A proline, held in a loop near the N-terminus, was the most distinctive residue of the site studied on the delta subunit of mitochondrial ATP synthase (F1 complex, Bilateria). The starting design was a helical minibinder of 94 residues. All structures and effects described here came from computational prediction, and none was confirmed by experiment.

Target sequence: MSFTFASPTQVFFSGAHVRQVDVPTQTGAFGILANHVPTLQVLRPGLVVVHAEDGTTTKYFVSSGSVTVNADSSVQLLAEEAVTLDMLDLGAAKANLEKAQAELSGAADEAQRAEIQIRIEAGEALVKALE

Starting binder sequence: SEYEEKKEALALHGKLLKEAKQRLKETIAEYNELAASPEGGSSAGRRELARMAEYIRALKRIIAIPQRLFDRAAKLLNEPNDLFLSKYMKPKNQ

This is the structural model for those sequences.
Amino acid sequence: MSFTFASPTQVFFSGAHVRQVDVPTQTGAFGILANHVPTLQVLRPGLVVVHAEDGTTTKYFVSSGSVTVNADSSVQLLAEEAVTLDMLDLGAAKANLEKAQAELSGAADEAQRAEIQIRIEAGEALVKALE
Amino acid sequence: SEYEEKKEALALHGKLLKEAKQRLKETIAEYNELAASPEGGSSAGRRELARMAEYIRALKRIIAIPQRLFDRAAKLLNEPNDLFLSKYMKPKNQ
């Protein structure tokens, strides 16, 4: 299938032929293959795995975004932020998750509470991806 | 270079945004054509119109994402990256 993957600052793939892409959605991770039905989904923080035709895999972490599967089997994954998984530090992820969890009880209002919960969701996804 | 990568990202996001808007426009046109046809009044036609209406609503909600990412790519072209993920990144080892 033809696969495009980018963030606002970097293009990771542009019309590249790949075998499968695993994406993090609200209902969990799911794989996209060449004959996948057309779909349009919002991404949750989590792991993206790109399976090349030669069987190699490349892992990325995305903060949020969308994936579009078109009728012609082209796929576009647009992330708000994305980095290769090996750029991320498990220790930093655990420390920041613990900090956010501790801050939750002291939230001043619903806006601050929501911001902290976003950080907790991201931290949990980061730790899960890096463990 | 970082600027060259950002230019490439901006160009790609602009292209994909235009394609998403065109897909929405085409899907609406297909919906209207079926709705105006005799086939649209059939049991199968009504089911197809319902599926297309759901897809159109979903596409309208989601198109805001490619739009925002295009706007962010344009903004970041001449600014340092300000990444949420940077707090989770390893120190540079080079």

That proline, target P8, lay against binder helix 2, which also crossed the target strands bearing L40, S66 and L78. Helix 1 ran along target T4 to V11, while the short helix 3 and the tail reached from target E81 to the helical residues N96 and L126. Each variant was made from, and compared with, the best design so far, called the parent sequence.

## Variant 1

The modeled complex suggested that R23D+L69I+R72L+Y88Q left binding about unchanged, and the parent sequence was kept. Binder D23 lost arginine's hydrogen bond to target N70, and L72 gave up the salt bridges to target E80 and E81 while staying on P8. In exchange, binder I69 reached target P8, and Q88 left target A93 but hydrogen-bonded to N96. Either the lost polar contacts mattered little or the gains offset them.

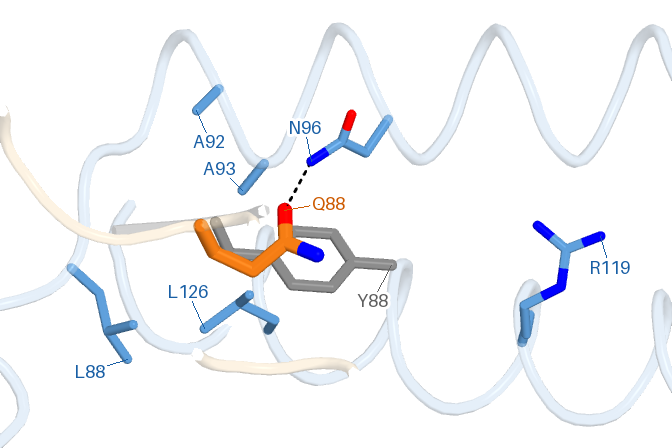
Y88Q near target A93, N96 and L126, with the old side chain gray, the new one orange and target residues blue. Dashes in these pictures mark polar contacts in a single prediction; the text follows the consensus of the predictions, so the two can differ.

## Variant 2

The predicted affinity conferred by L16K+L59T+I62V+L83T trailed that of the parent sequence. Binder L16 had rested on target Q76 and L78; lysine touched T4 and Q76, abandoning the hydrophobic partner. Binder T59 lost target L40, although V62 kept it, and T83 still met target E81. Poorer nonpolar coverage of the strands was a plausible cause, but no mutation was isolated.

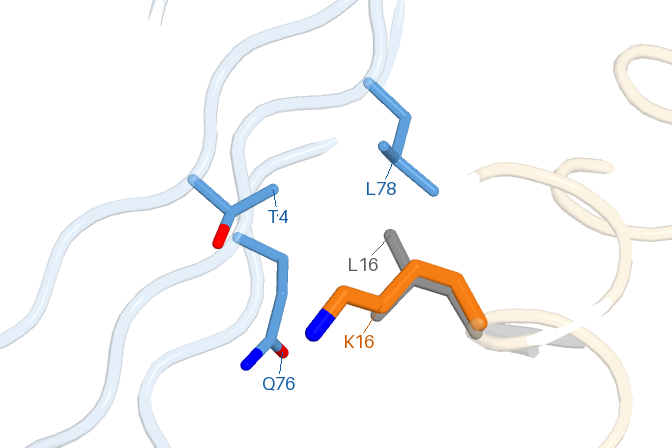
L16K beside target T4, Q76 and L78.

## Variant 3

A9P+R72A+L76A+L85F was predicted to be strongly unfavorable for binding. No reliable pose emerged, so only the old contacts offered clues. Proline, which lacks a backbone amide hydrogen, may have distorted helix 1 where binder A9 met target T9 and Q10. The alanines shortened side chains that had covered target P8 and T9, and phenylalanine may have fitted poorly where binder L85 lay among target F61, E81 and V83.

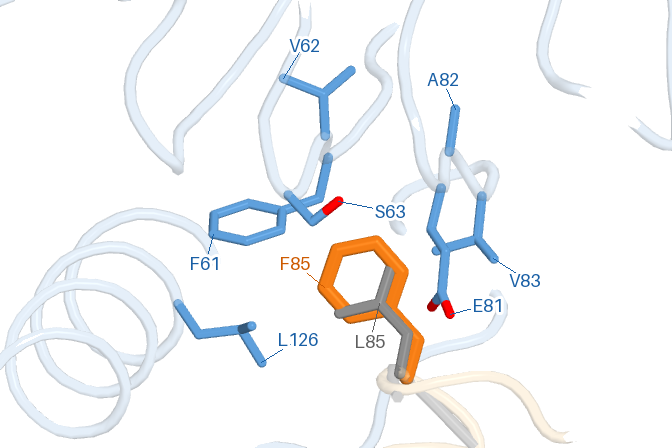
L85F with target F61, E81, V83 and L126.

## Variant 4

For the L59A+R61E+L69I+R72L variant, the computed affinity improved, and it became the parent sequence. Binder I69 added target P8 to leucine's contacts with L78, A79 and E80. Binder L72 stayed on P8 without arginine's salt bridges, giving the proline ring nonpolar neighbors, and H13 gained a hydrogen bond to the target S7 backbone.

The same pair of mutations had brought no net gain in variant 1, so the accompanying changes evidently mattered. Yet binder A59 only grazed target L40, and position 61 had no stable contact before or after. The contacts left that difference unexplained.

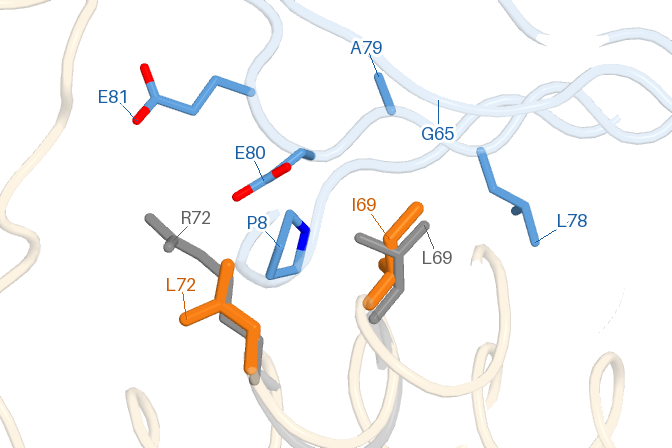
L69I+R72L around target P8, L78, E80 and E81.

## Variant 5

For the K6Y+E8I+I69L+M89F variant, binding was expected to be on par with the parent sequence, which was retained. Restoring binder L69 removed its contact with target P8, and the H13 hydrogen bond disappeared. Binder F89 spread from target M87 onto V83 and L88, perhaps compensating. In helix 1, Y6 met target T9 as lysine had, while I8 only brushed target V11.

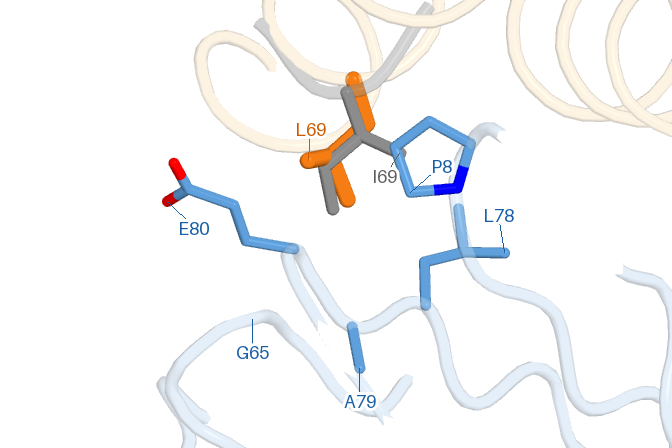
I69L among target P8, L78, A79 and E80.

## Variant 6

The modeled complex suggested that R23L+I62V+L72R+Y88Q greatly loosened binding relative to the parent sequence. Binder I62 had spanned target L40, Q41 and V42, whereas valine reached only L40. Binder L23 could not hydrogen-bond to target N70, and Q88 again bonded to target N96. Binder R72 recovered a salt bridge to target E80, which did not rescue the variant. Reduced strand packing may have contributed, since I62V also appeared in variant 2.

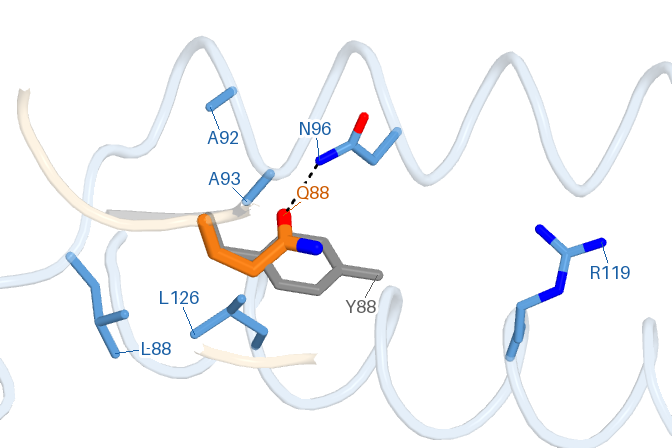
Y88Q facing target A92, A93, N96 and L126.

## Variant 7

The affinity predicted for R23L+L76Q+N81T+M89R fell below that of the parent sequence. Binder L23 lost target N70, and T81 lost an already marginal contact with target T9. Binder Q76 still touched T9, but with a polar amide replacing leucine. Where binder M89 had lain on target M87, arginine only skimmed V83, M87, L88 and D89. This largely nonpolar patch probably suited a charged group poorly.

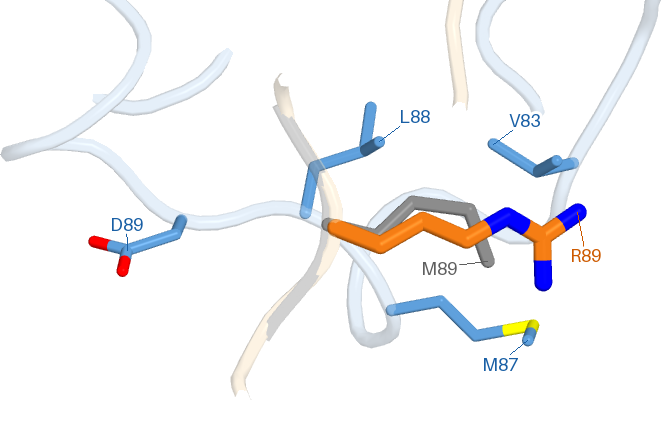
M89R near target V83, M87, L88 and D89.

## Variant 8

I65V had essentially no effect on predicted binding and was not carried forward. The shorter side chain in binder helix 2 kept target G65 and S66 but no longer reached V42, and binder P66 lost target L78. A smaller branched residue apparently sufficed here.

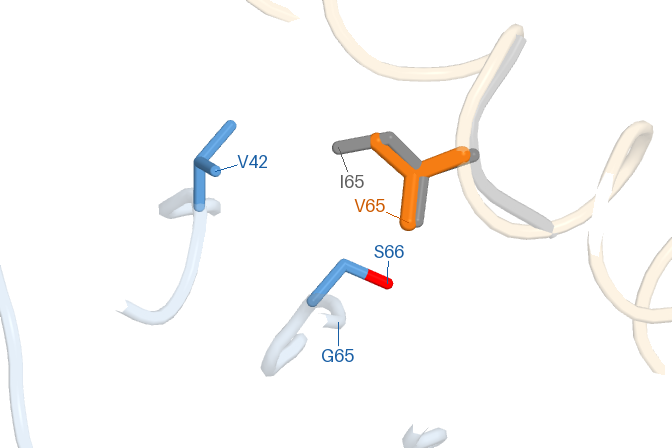
I65V against target V42, G65 and S66.

## Variant 9

For the E8S+L12I+L72Q+L76G variant, the modeled affinity declined. Binder S8 scarcely reached target V11, and I12 kept V11 but lost T4. Binder Q72 placed a polar group by target P8, while G76 lost target T9 and, being glycine, may have destabilized helix 2. A new hydrogen bond from binder E5 to target Q10 apparently could not offset the thinner packing.

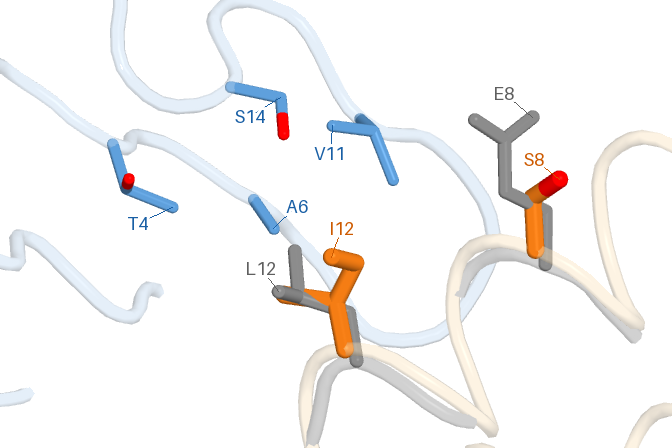
L12I+E8S opposite target T4, A6 and V11.

## Variant 10

For the R23Y+L72I+Y88L+K90R variant, binding was expected to be weaker than that of the parent sequence. Binder Y23 lost target N70, while I72 remained on target P8. Leucine at binder position 88 kept the backbone bond to target D89 and touched A92 and N96, but lost A93 and L126; binder F84 also left target A122. Binder R90 added a hydrogen bond to the target L88 backbone, seemingly too little to repay the poorer fit against the target helices.

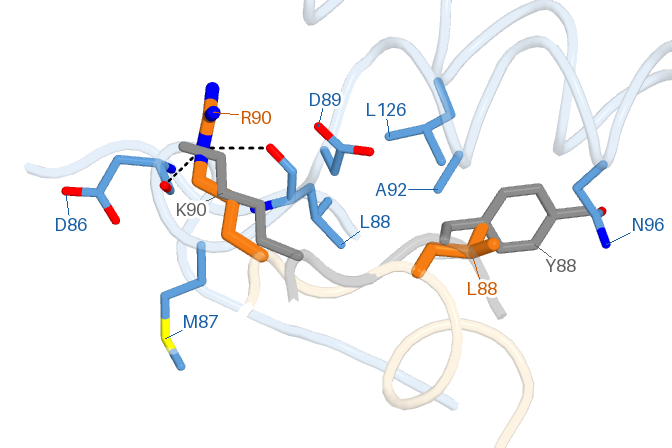
Y88L+K90R with target D86, M87, L88, D89, A92 and N96.

## Variant 11

The modeled complex suggested that E5Q+L83I+L85E+Y88D loosened binding. Binder position 5 remained peripheral, but helix 3 largely disengaged. Binder E85 lost target F61 and V83, I83 and D88 had no stable partners, and F84 lost its backbone bond to target E81. Carboxylates are costly to bury and were probably repelled by target E81 and D89.

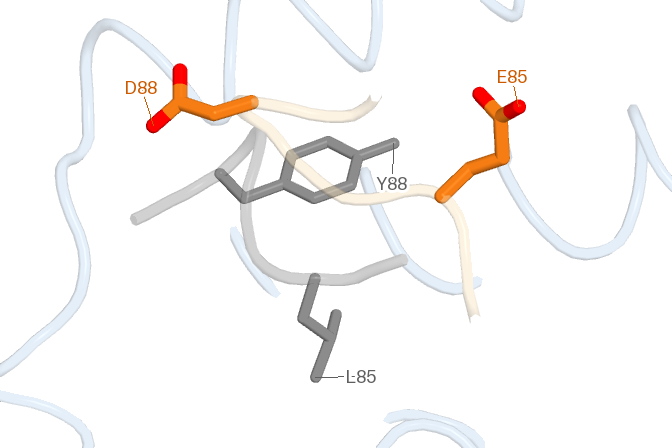
Y88D+L85E, with the old binder laid onto the new pose and no target residue close enough to be drawn.

## Variant 12

The computed affinity conferred by L72V roughly equaled that of the parent sequence, so leucine stayed. Binder V72 rested on target P8 just as leucine had, with no changes elsewhere. The proline ring evidently did not require the longer aliphatic side chain.

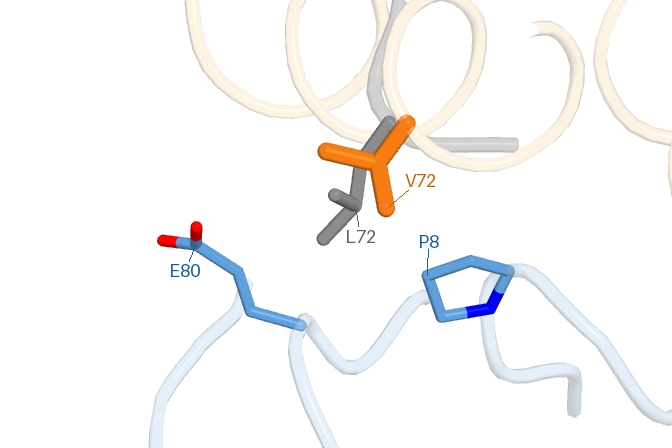
L72V next to target P8 and E80.

## Variant 13

E8H+R23H+L85K+Y88F was unfavorable for predicted binding. Binder H8 kept target V11, whereas H23 lost target N70. Binder K85 lost target F61 and V83 and made only glancing contact with E81, despite their opposite charges. Binder F88 moved to target S63, R119 and A122, losing its backbone bond to D89. With either charge at position 85, helix 3 had left its original seat, suggesting that the site called for hydrophobic packing.

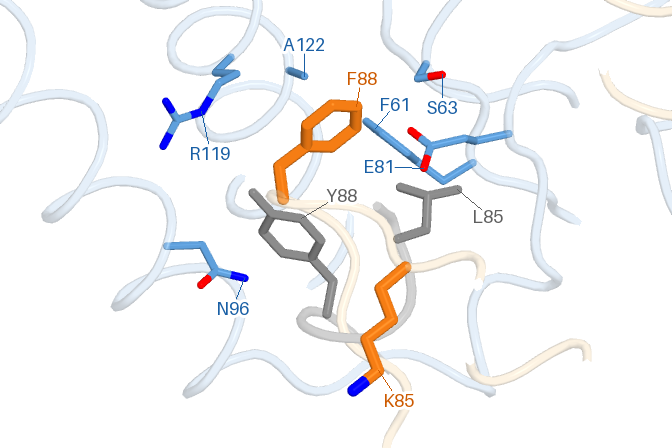
Y88F+L85K near target F61, S63, E81, R119 and A122, with the old binder laid onto the new pose.

## Variant 14

For the P66Q variant, the predicted affinity improved, and it became the parent sequence. Binder Q66 touched target L78, as proline had, so the benefit was probably indirect: glutamine restored a backbone hydrogen-bond donor within helix 2 and may have let it settle differently. Binder A58, E61 and I62 gained contacts with target L40, V42 and S66, respectively, while I65 left S66. Binder R23 lost target N70 altogether, indicating that this hydrogen bond was dispensable.

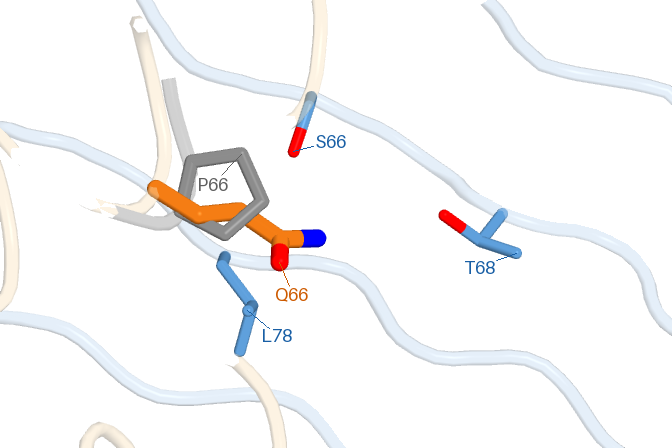
P66Q beside target S66, T68 and L78.

## Variant 15

For the Y88Q variant, binding was expected to match that of the parent sequence, and tyrosine was retained. Binder Q88 preserved the backbone bond to target D89 and the packing on N96 and L126, trading contact with A93 for a hydrogen bond to N96. An aromatic ring was thus unnecessary, and this mutation alone was unlikely to explain variant 6.

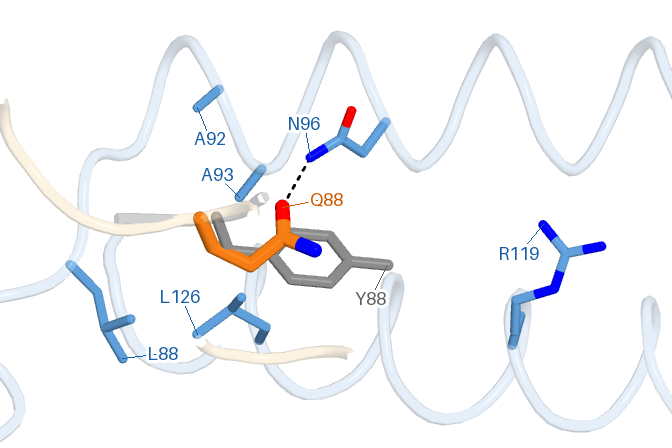
Y88Q among target A93, N96, R119 and L126.

## Variant 16

The modeled complex suggested that K6Y+L12Y+I62A+I69L loosened binding sharply. Binder A62 kept target L40 but lost Q41, V42 and S66, and L69 lost target P8 and A79. Binder Y12 added hydrogen bonds to target T4 and S14, yet its bulk may have displaced helix 1, as binder E8 lost target V11 and H13 lost target A6 and L78. Binder Y6 still met target T9. Because K6Y and I69L had been tolerated in variant 5, L12Y and I62A were the likelier causes.

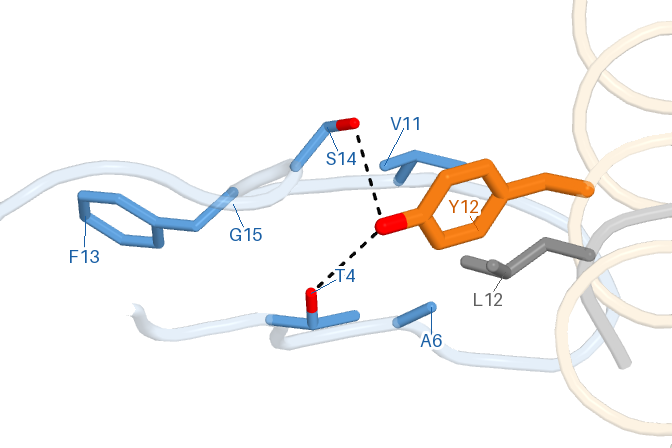
L12Y with target T4, A6, V11 and S14.

## The resulting design

The best design was variant 14, carrying L59A+R61E+P66Q+L69I+R72L. Its predicted binding was far better than that of the starting design, and its interface was modeled with confidence.

Final binder sequence: SEYEEKKEALALHGKLLKEAKQRLKETIAEYNELAASPEGGSSAGRRELARMAEYIRAAKEIIAIQQRIFDLAAKLLNEPNDLFLSKYMKPKNQ

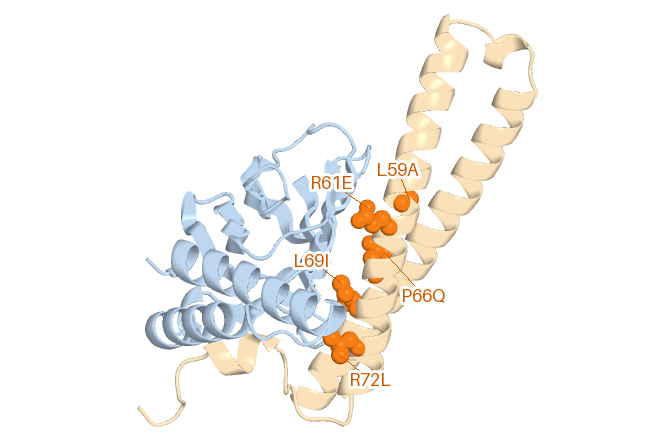
The final complex, with the target pale blue, the binder pale orange and side chains that differ from the start as orange spheres.

The predictions favored nonpolar coverage of target P8 and T9, with isoleucine at binder position 69 (leucine was tolerated), leucine or valine at 72, and leucine at 76. Along the target strands, they favored L12 and L16 in helix 1, the full reach of I62, isoleucine or valine at 65, and glutamine over proline at 66. At the far end, they favored binder L85 against target F61 and V83, tyrosine or glutamine at 88 with its backbone bonded to target D89, and methionine or phenylalanine at 89.

The models argued against a charge at binder position 85, a smaller residue at 62, and a small or polar one at 76, although these were tested only alongside other mutations. Extra hydrogen bonds and salt bridges did not ensure a gain. Above all, the predictions favored close hydrophobic packing from an uninterrupted helix 2, with helix 3 kept seated beside target E81.